# A nanobody on the acidic face of a SUKH-4 immunity protein

The surface covered by this nanobody was a largely helical, acidic face of a SUKH-4 immunity protein from a Streptomyces toxin-antitoxin system, together with the adjoining loops. All structures and binding outcomes described here were computed, and none was measured.

Target sequence: MGLPAFTGAEMSLVAVAEQGLTELTAEEVWGDGGSSPYYLLGTWLDGRIVLHGDSGAVHRLPAEGEEDDSDPQVAASLGQFVTMLQNYISGRCLLPMASSRTEREDVRDEIEDSLTAIDEGGGASRAWTYALHDND

Starting nanobody: EVQLVESGGGLVQAGGSLGLSCSASGLILSLYYNGWYRQAPGKQREFVARISKRGRTNYADTVKGRFTISRDNAKNTVYLQMNSLKPEDTAVYYCSSFKGRRDYYWGQGTLVTVSS

Modelled complex:
Amino acid sequence: MGLPAFTGAEMSLVAVAEQGLTELTAEEVWGDGGSSPYYLLGTWLDGRIVLHGDSGAVHRLPAEGEEDDSDPQVAASLGQFVTMLQNYISGRCLLPMASSRTEREDVRDEIEDSLTAIDEGGGASRAWTYALHDND
Amino acid sequence: EVQLVESGGGLVQAGGSLGLSCSASGLILSLYYNGWYRQAPGKQREFVARISKRGRTNYADTVKGRFTISRDNAKNTVYLQMNSLKPEDTAVYYCSSFKGRRDYYWGQGTLVTVSS
Repeated sequence: MGLPAFTGAEMSLVAVAEQGLTELTAEEVWGDGGSSPYYLLGTWLDGRIVLHGDSGAVHRLPAEGEEDDSDPQVAASLGQFVTMLQNYISGRCLLPMASSRTEREDVRDEIEDSLTAIDEGGGASRAWTYALHDND
Repeated sequence: EVQLVESGGGLVQAGGSLGLSCSASGLILSLYYNGWYRQAPGKQREFVARISKRGRTNYADTVKGRFTISRDNAKNTVYLQMNSLKPEDTAVYYCSSFKGRRDYYWGQGTLVTVSS
């Protein structure tokens, strides 16, 4: 899996150019006896990003002090996550060009539309919403 | 003190309809994203529907076309209209409001039981 290194938007992704992701057990992730492996992809908004080994879904785990997220999926697959991240980054470049709060909200809505077009559940997640609105 | 109070839960036959409401005090719902989540026995809580500050709606695939979220800003209330209900829709339904990582709230939940 060729996940590129990335730091930005309060996100830091593990570079896999040296071949290897840290495996986590379901117990380490959820504190229960599940058998599915998880793979650490990095951090986002002070929380961890993990890949679920069986489904391929990407989850964001809540940061310390954050209420547990009952909707942790941010993308149905790593490929979708990368595409969503590209759309988010590209759309965020338009925010400084907006001249009013209404225009900024319109840009954010367009970004959300692009994310939910890829994965409606994941694109509607609290993580993507936080990323779009954290400085509001 | 912020409170989100769900109401409208109950027992309904499969194929039927039920409307939930969530009244808020201590915050203005139109300044937040408002959502409905549900938790069935033995399962994790899952996303159902969300309405943005400007009124855009999003739905889980499992409820799309059957459920409708809406908000009445004057009454500071968010609604979930549930149609064509199935036994798998049986769950405790929670109202949630959020706008940032540390600015989010949950109601106590209302039980919906769909009998076959």

Numbering runs sequentially along each chain, with no antibody scheme. At the start, the binder's CDR2 residues Arg54 and Arg56 faced a helical strip of target carboxylates: Asp106, Asp109, Glu112 and Asp113. Binder Tyr33 and Phe98 covered the target's Arg126, Thr129 and His133, while binder Arg101 reached from CDR3 to the target's Glu10, Asp46 and Asp134.

Every swap was in the binder. Each variant was built on and compared with the reference, the best design up to that point, which changed only when a variant outperformed it.

## 1. Arg54→Tyr, Gly100→Ala

With Arg54→Tyr in CDR2 and Gly100→Ala in CDR3, the variant underperformed the starting design in silico. Arg54 had formed salt bridges with target Asp106 and Asp109, whereas Gly100 had only grazed target Tyr130. No reliable pose emerged, so the lost charge was a plausible but unproven cause.

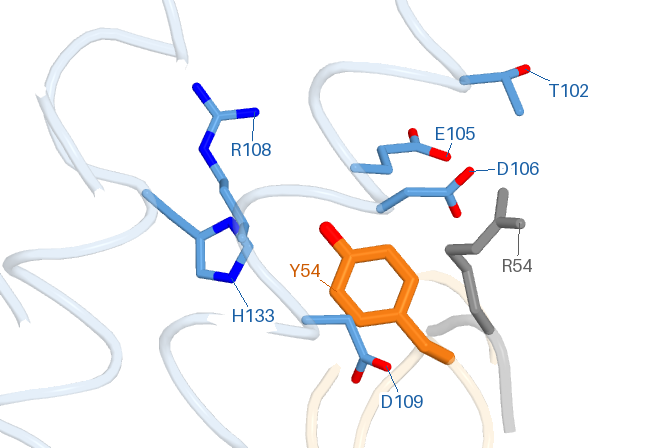
Arg54→Tyr near target Asp106 and Asp109, with the old side chain gray, the new one orange and target residues blue. The close-ups each come from a single predicted structure, whose polar contacts are dashed; the text counts only contacts that most of the models share.

## 2. Arg50→His, Arg54→Tyr, Asn58→Tyr

The CDR2 swaps Arg50→His, Arg54→Tyr and Asn58→Tyr underperformed in silico. Arg50 had hydrogen-bonded to target Thr129 and the backbone of target Ala124, a residue Asn58 also leaned against. The binder could not be placed with confidence, perhaps because it offered less positive charge to an acidic surface.

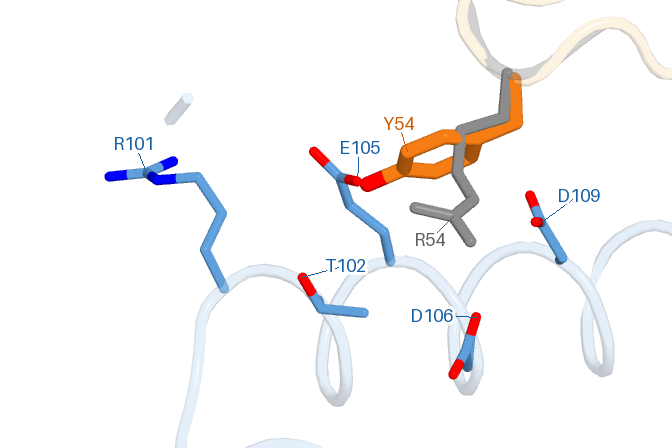
Arg54→Tyr, laid onto the reference pose, near target Glu105, Asp106 and Asp109.

## 3. Tyr33→Asp, Arg56→Ser, Gly100→Ser

Combining Tyr33→Asp in CDR1 with Arg56→Ser and Gly100→Ser gave a variant that underperformed in silico. Tyr33 had hydrogen-bonded to target Glu112 and His133, and Arg56 had paired with the acidic strip. The new pose was uncertain, but a carboxylate beside Glu112 would be expected to repel it.

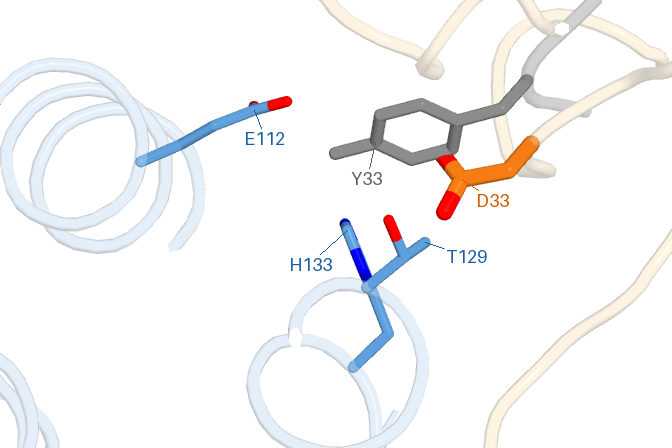
Tyr33→Asp beside target Glu112, Thr129 and His133.

## 4. Tyr33→Phe, Lys53→Arg, Arg54→Ser

Tyr33→Phe, Lys53→Arg and Arg54→Ser together underperformed in silico. Phenylalanine lacked the hydroxyl for bonding to target Glu112 and His133, and serine could not replace the salt bridges of Arg54. Lys53 in CDR2 had merely brushed the target. Without a dependable pose, either loss remained a candidate explanation.

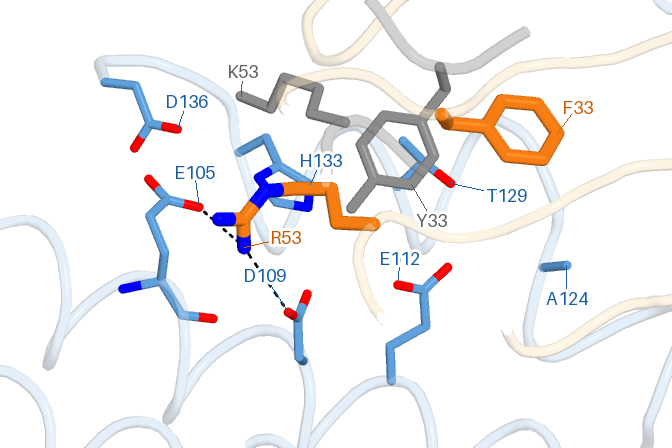
Lys53→Arg and Tyr33→Phe with target Glu112, His133 and Asp136.

## 5. Arg50→Thr, Gly100→Glu, Tyr104→Arg

The variant carrying Arg50→Thr, Gly100→Glu and Tyr104→Arg underperformed in silico. Tyr104 in CDR3 had rested against target Glu67 and Arg126, so an arginine there may have met repulsion from Arg126. Threonine probably lacked the reach for the hydrogen bonds of Arg50. No trustworthy pose was available to check either idea.

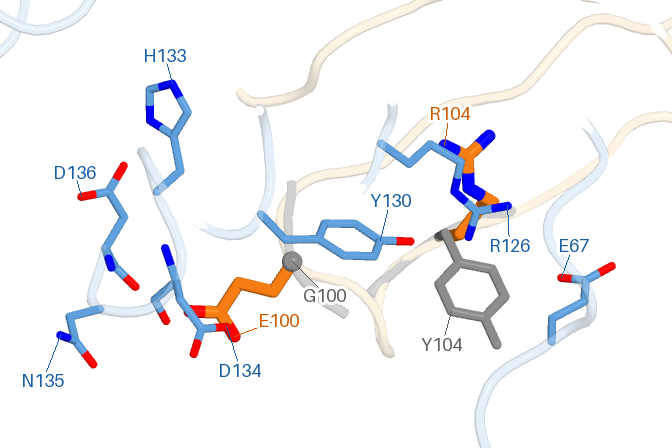
Tyr104→Arg and Gly100→Glu, superimposed on the reference pose, near target Glu67, Arg126 and Tyr130.

## 6. Asn58→Thr, Gly100→Ser, Tyr104→Asp

With Asn58→Thr, Gly100→Ser and Tyr104→Asp, the design outperformed the reference in silico by a wide margin. Asp104 formed a salt bridge with target Arg126 and a hydrogen bond to target Tyr130. Thr58 added contact with target Glu120, while Ser100 stayed peripheral.

Elsewhere, binder Tyr37 gained a hydrogen bond to Arg126, although binder Arg56 and Trp106 lost their bonds to target Glu112 and Glu67, respectively. Giving Arg126 a countercharge seemed the likeliest benefit, but no swap was isolated. All three were carried forward in the new reference.

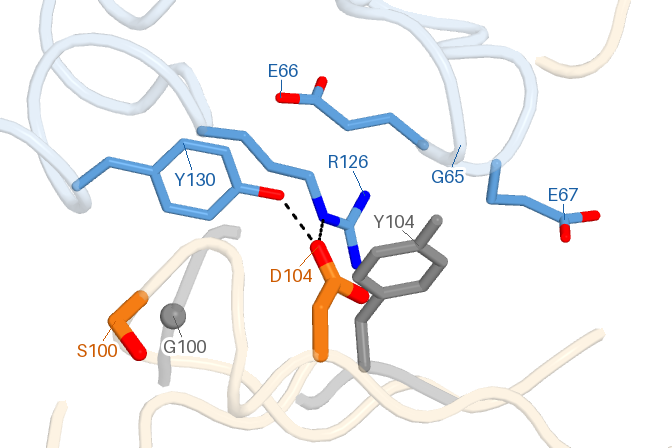
Tyr104→Asp and Gly100→Ser with target Glu67, Arg126 and Tyr130.

## 7. Leu31→Pro, Arg54→Ile, Arg101→Pro

The combination of Leu31→Pro, Arg54→Ile and Arg101→Pro underperformed heavily in silico. Pro101 still touched target Tyr130 but lost the salt bridges to target Glu10 and Asp46 and the hydrogen bond to the target's Leu45 backbone. Ile54 offered the acidic strip only nonpolar contact. Position 31 in CDR1 made no lasting contact either way, so the lost arginines were the likelier cause, though the prolines may also have strained their loops.

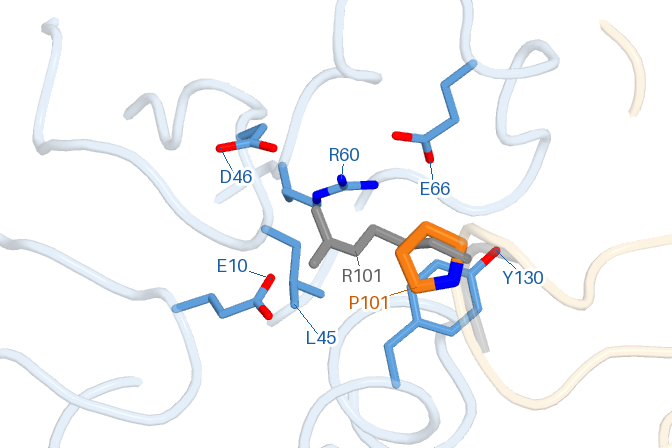
Arg101→Pro among target Glu10, Leu45, Asp46 and Tyr130.

## 8. Arg50→Tyr, Tyr59→Ala, Ser96→Thr

After Arg50→Tyr, Tyr59→Ala and Ser96→Thr, the nanobody underperformed in silico. Tyr50 replaced a salt bridge to target Glu112 with a hydrogen bond and lost the bonds to target Ala124 and Thr129. Thr96 in CDR3 preserved a hydrogen bond to target Arg126, and position 59 in CDR2 had no stable contact before or after. The clearest change was thus at position 50, though its share of the outcome was unknown.

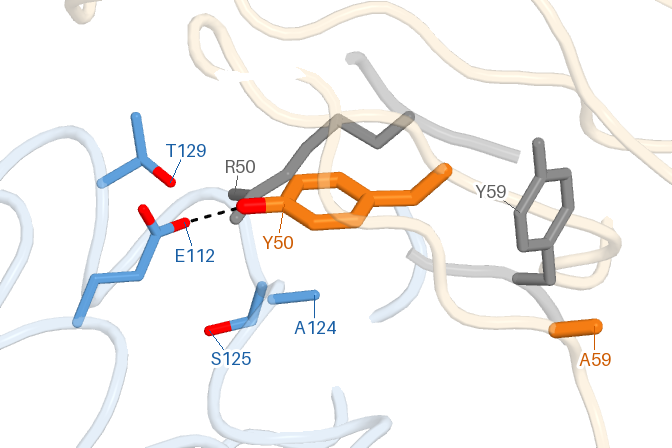
Arg50→Tyr and Tyr59→Ala with target Glu112, Ala124 and Thr129.

## 9. Arg56→Gln, Phe98→Arg

Pairing Arg56→Gln with Phe98→Arg in CDR3 produced a variant that underperformed in silico. Gln56 gave up the salt bridge to target Asp113. Arg98 found hydrogen bonds to target Ala124 and Thr129 but brought positive charge close to target Arg126, and binder Tyr33 lost its packing against target Thr129 and His133. The new bonds apparently did not cover these costs.

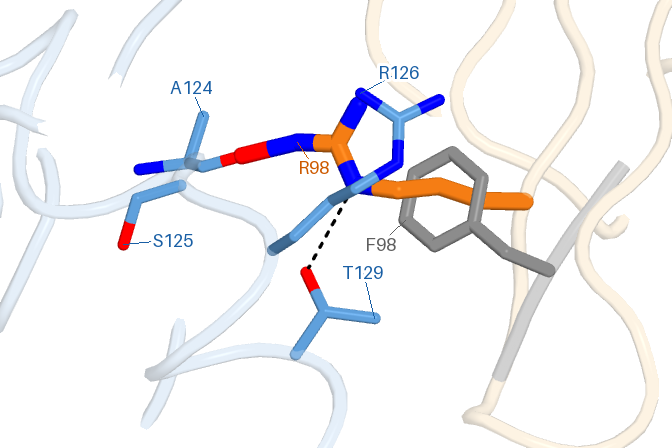
Phe98→Arg beside target Ala124, Arg126 and Thr129.

## 10. Ser100→Tyr, Arg101→Asn, Asp104→Glu

The CDR3 swaps Ser100→Tyr, Arg101→Asn and Asp104→Glu underperformed sharply in silico. Asparagine could not reproduce the salt bridges from Arg101 to target Glu10 and Asp46. Glu104 kept its charge but may have been too long to pair well with target Arg126, and Tyr100 added bulk at the rim. With no convincing pose, these remained guesses.

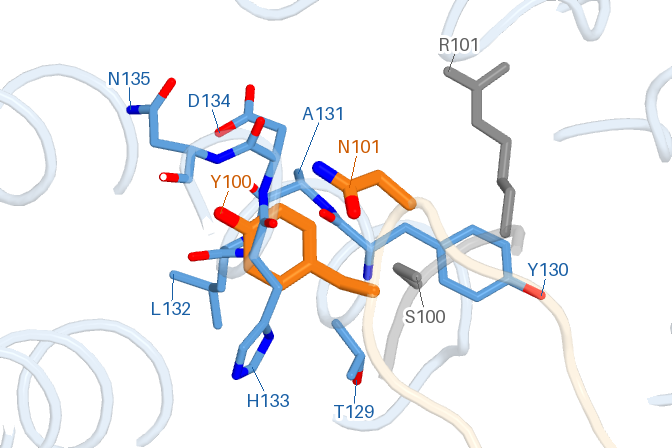
Arg101→Asn and Ser100→Tyr, laid onto the reference pose, near target Tyr130, His133 and Asp134.

## 11. Tyr33→Ser, Phe98→Asp

With Tyr33→Ser and Phe98→Asp, the variant greatly underperformed in silico. The two rings had shared target Thr129, with Tyr33 also covering target Glu112 and His133, and Phe98 covering target Arg126. No binding geometry was predicted with confidence. Small polar side chains probably could not replace that broad aromatic surface, even with an acid available to Arg126.

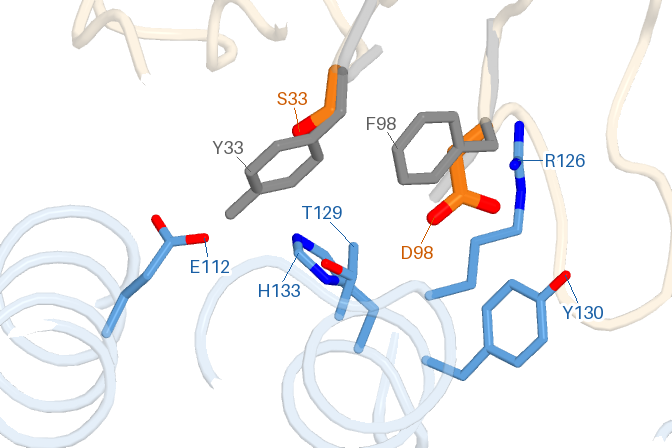
Tyr33→Ser and Phe98→Asp, overlaid on the reference pose, with target Glu112, Arg126, Thr129 and His133.

## 12. Arg56→Lys, Thr58→Asn, Lys99→Arg

Arg56→Lys, Thr58→Asn and Lys99→Arg together outperformed the reference in silico. Lys56 kept the salt bridge to target Asp113 and also lay against it. The restored Asn58 touched the same residues as threonine had, and Arg99 in CDR3 had less contact with target His133 than lysine did.

Binder Tyr33 regained its hydrogen bond to His133, and framework Tyr37 and Phe47 settled against target Asp71 and Gly121, although binder Tyr37 and Lys53 lost hydrogen bonds. The gain may have come from a subtle reseating with charge conserved. This variant became the reference.

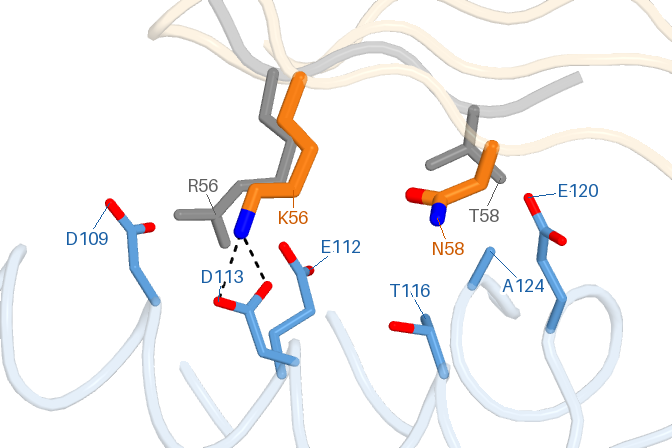
Thr58→Asn and Arg56→Lys near target Asp113, Glu120 and Ala124.

## 13. Tyr33→Thr, Arg50→Tyr, Arg101→Lys

The variant with Tyr33→Thr, Arg50→Tyr and Arg101→Lys underperformed by a large margin in silico. Thr33 scarcely reached target Glu112, and Tyr50 lost the salt bridge to it, bonding instead to the target's Glu120 backbone. Lys101 paired with target Asp46 and Glu66 but let go of target Glu10, Leu45 and Asp134. An amine seemed unable to span that site as arginine's broad guanidinium had.

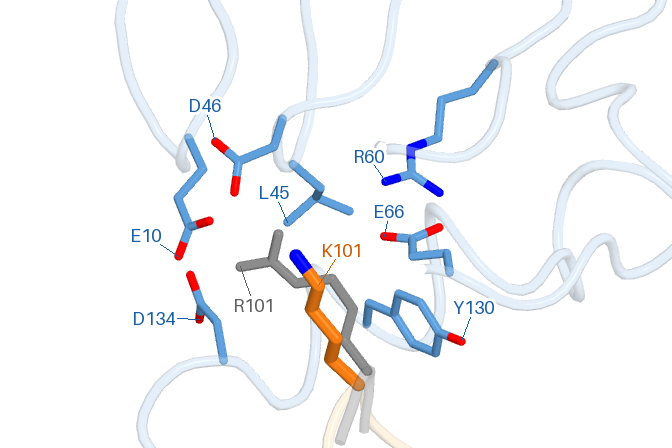
Arg101→Lys among target Glu10, Asp46, Glu66 and Asp134.

## 14. Thr57→Arg, Ser96→Ile, Arg101→Thr

Carrying Thr57→Arg, Ser96→Ile and Arg101→Thr, the design underperformed in silico. Thr101 lost the arginine's whole polar network and only skimmed target Tyr130. Ile96 exchanged a hydrogen bond to target Arg126 for simple packing, and position 57 in CDR2 stayed marginal. The missing polar contacts were the probable cost.

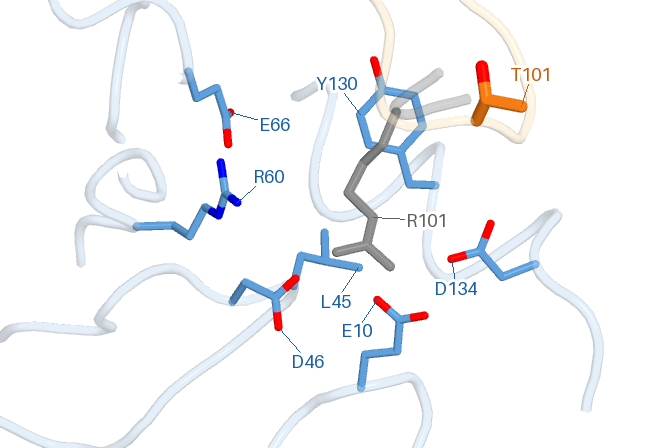
Arg101→Thr with target Glu10, Asp46, Tyr130 and Asp134.

## 15. Phe98→Ser, Ser100→Asp

Phe98→Ser with Ser100→Asp underperformed severely in silico. The first swap removed the ring lying against target Arg126 and Thr129, and the second put an acid at a position bordering target Asp134. Lost packing and repulsion were both plausible, but the pose was too uncertain to distinguish them.

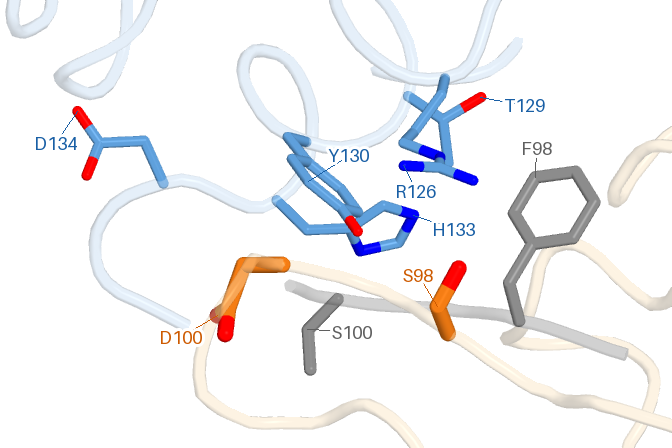
Phe98→Ser and Ser100→Asp near target Arg126, Thr129 and Asp134.

## 16. Ser52→Thr, Asn58→Ala

The CDR2 pair Ser52→Thr and Asn58→Ala outperformed the reference in silico. Thr52 came just within reach of target Glu112, and Ala58 kept contact with target Glu120 but not Ala124. Framework Arg45 gained contact with target Ser70, while binder Arg50 lost its hydrogen bonds to target Ala124 and Thr129. These contacts did not explain the gain. Both swaps passed into the reference.

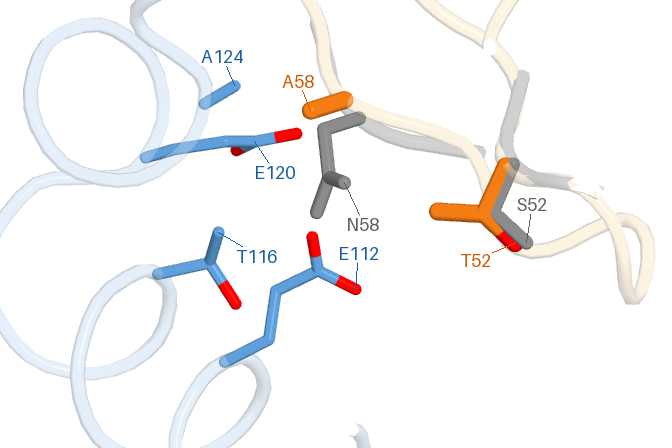
Asn58→Ala and Ser52→Thr with target Glu112, Glu120 and Ala124.

## 17. Lys56→Ser, Ala58→Asp

With Lys56→Ser and Ala58→Asp, the nanobody strongly underperformed in silico. Serine removed the charge that had paired with target Asp113, and aspartate occupied a position that had touched target Glu120. No credible pose resulted, plausibly because CDR2 no longer complemented the acidic surface.

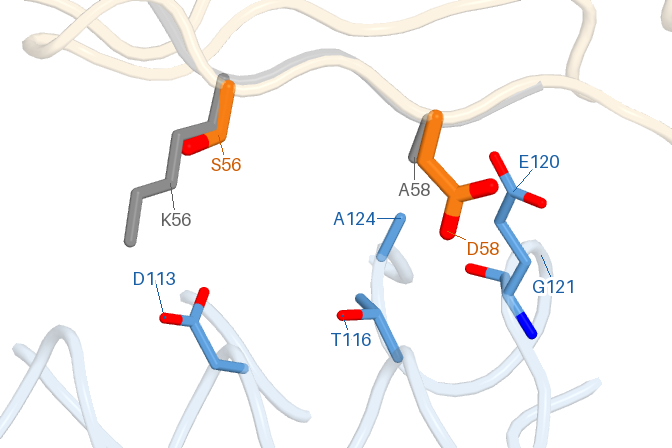
Ala58→Asp and Lys56→Ser, laid onto the reference pose, near target Asp113 and Glu120.

## 18. Arg50→Tyr, Arg54→Asp

Combining Arg50→Tyr and Arg54→Asp gave a variant that underperformed by a long way in silico. Tyr50 retained the contact with target Ala124. Asp54, however, lost the salt bridges to target Glu105, Asp106 and Asp109 and set its own negative charge beside Asp109, making the charge reversal the likelier cause.

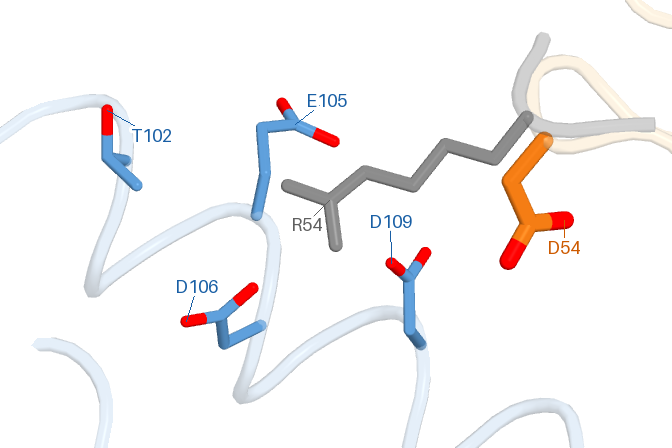
Arg54→Asp facing target Glu105, Asp106 and Asp109.

## The resulting design and what the target wants

Variant 16 was the best overall and far outperformed the start in silico, with a predicted interface of moderate confidence. It differed from the start by Ser52→Thr, Arg56→Lys, Asn58→Ala, Lys99→Arg, Gly100→Ser and Tyr104→Asp.

Final nanobody: EVQLVESGGGLVQAGGSLGLSCSASGLILSLYYNGWYRQAPGKQREFVARITKRGKTAYADTVKGRFTISRDNAKNTVYLQMNSLKPEDTAVYYCSSFRSRRDDYWGQGTLVTVSS

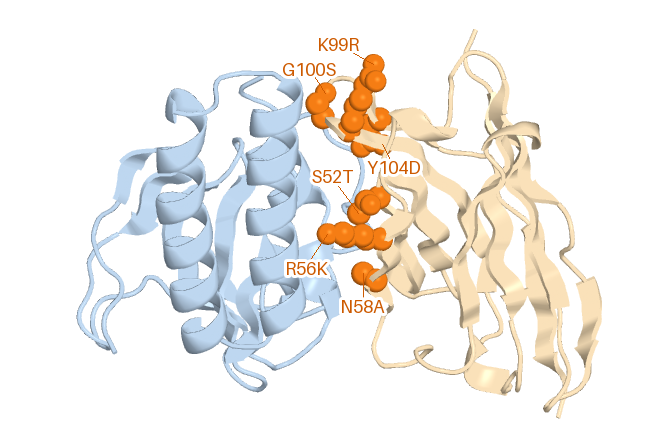
The final complex, with the target pale blue, the binder pale orange and side chains that differ from the start as orange spheres.

Because swaps always came in groups, the preference at each position was an inference. The predictions favored matching charge locally: binder Arg54 and a lysine or arginine at 56 along the acidic helix, binder Arg101 among target Glu10, Asp46 and Asp134, and binder Asp104 opposite target Arg126. Between these sites they favored the binder's aromatic Tyr33 and Phe98 over target Thr129. Binder position 58 accepted small neutral side chains, and every variant that replaced binder Arg50 underperformed, although its hydrogen bonds appeared dispensable.

The predictions disfavored shrinking the central aromatics, removing the positive charges that faced target carboxylates, and placing like charges together, whether an acid in CDR2 or an arginine beside target Arg126.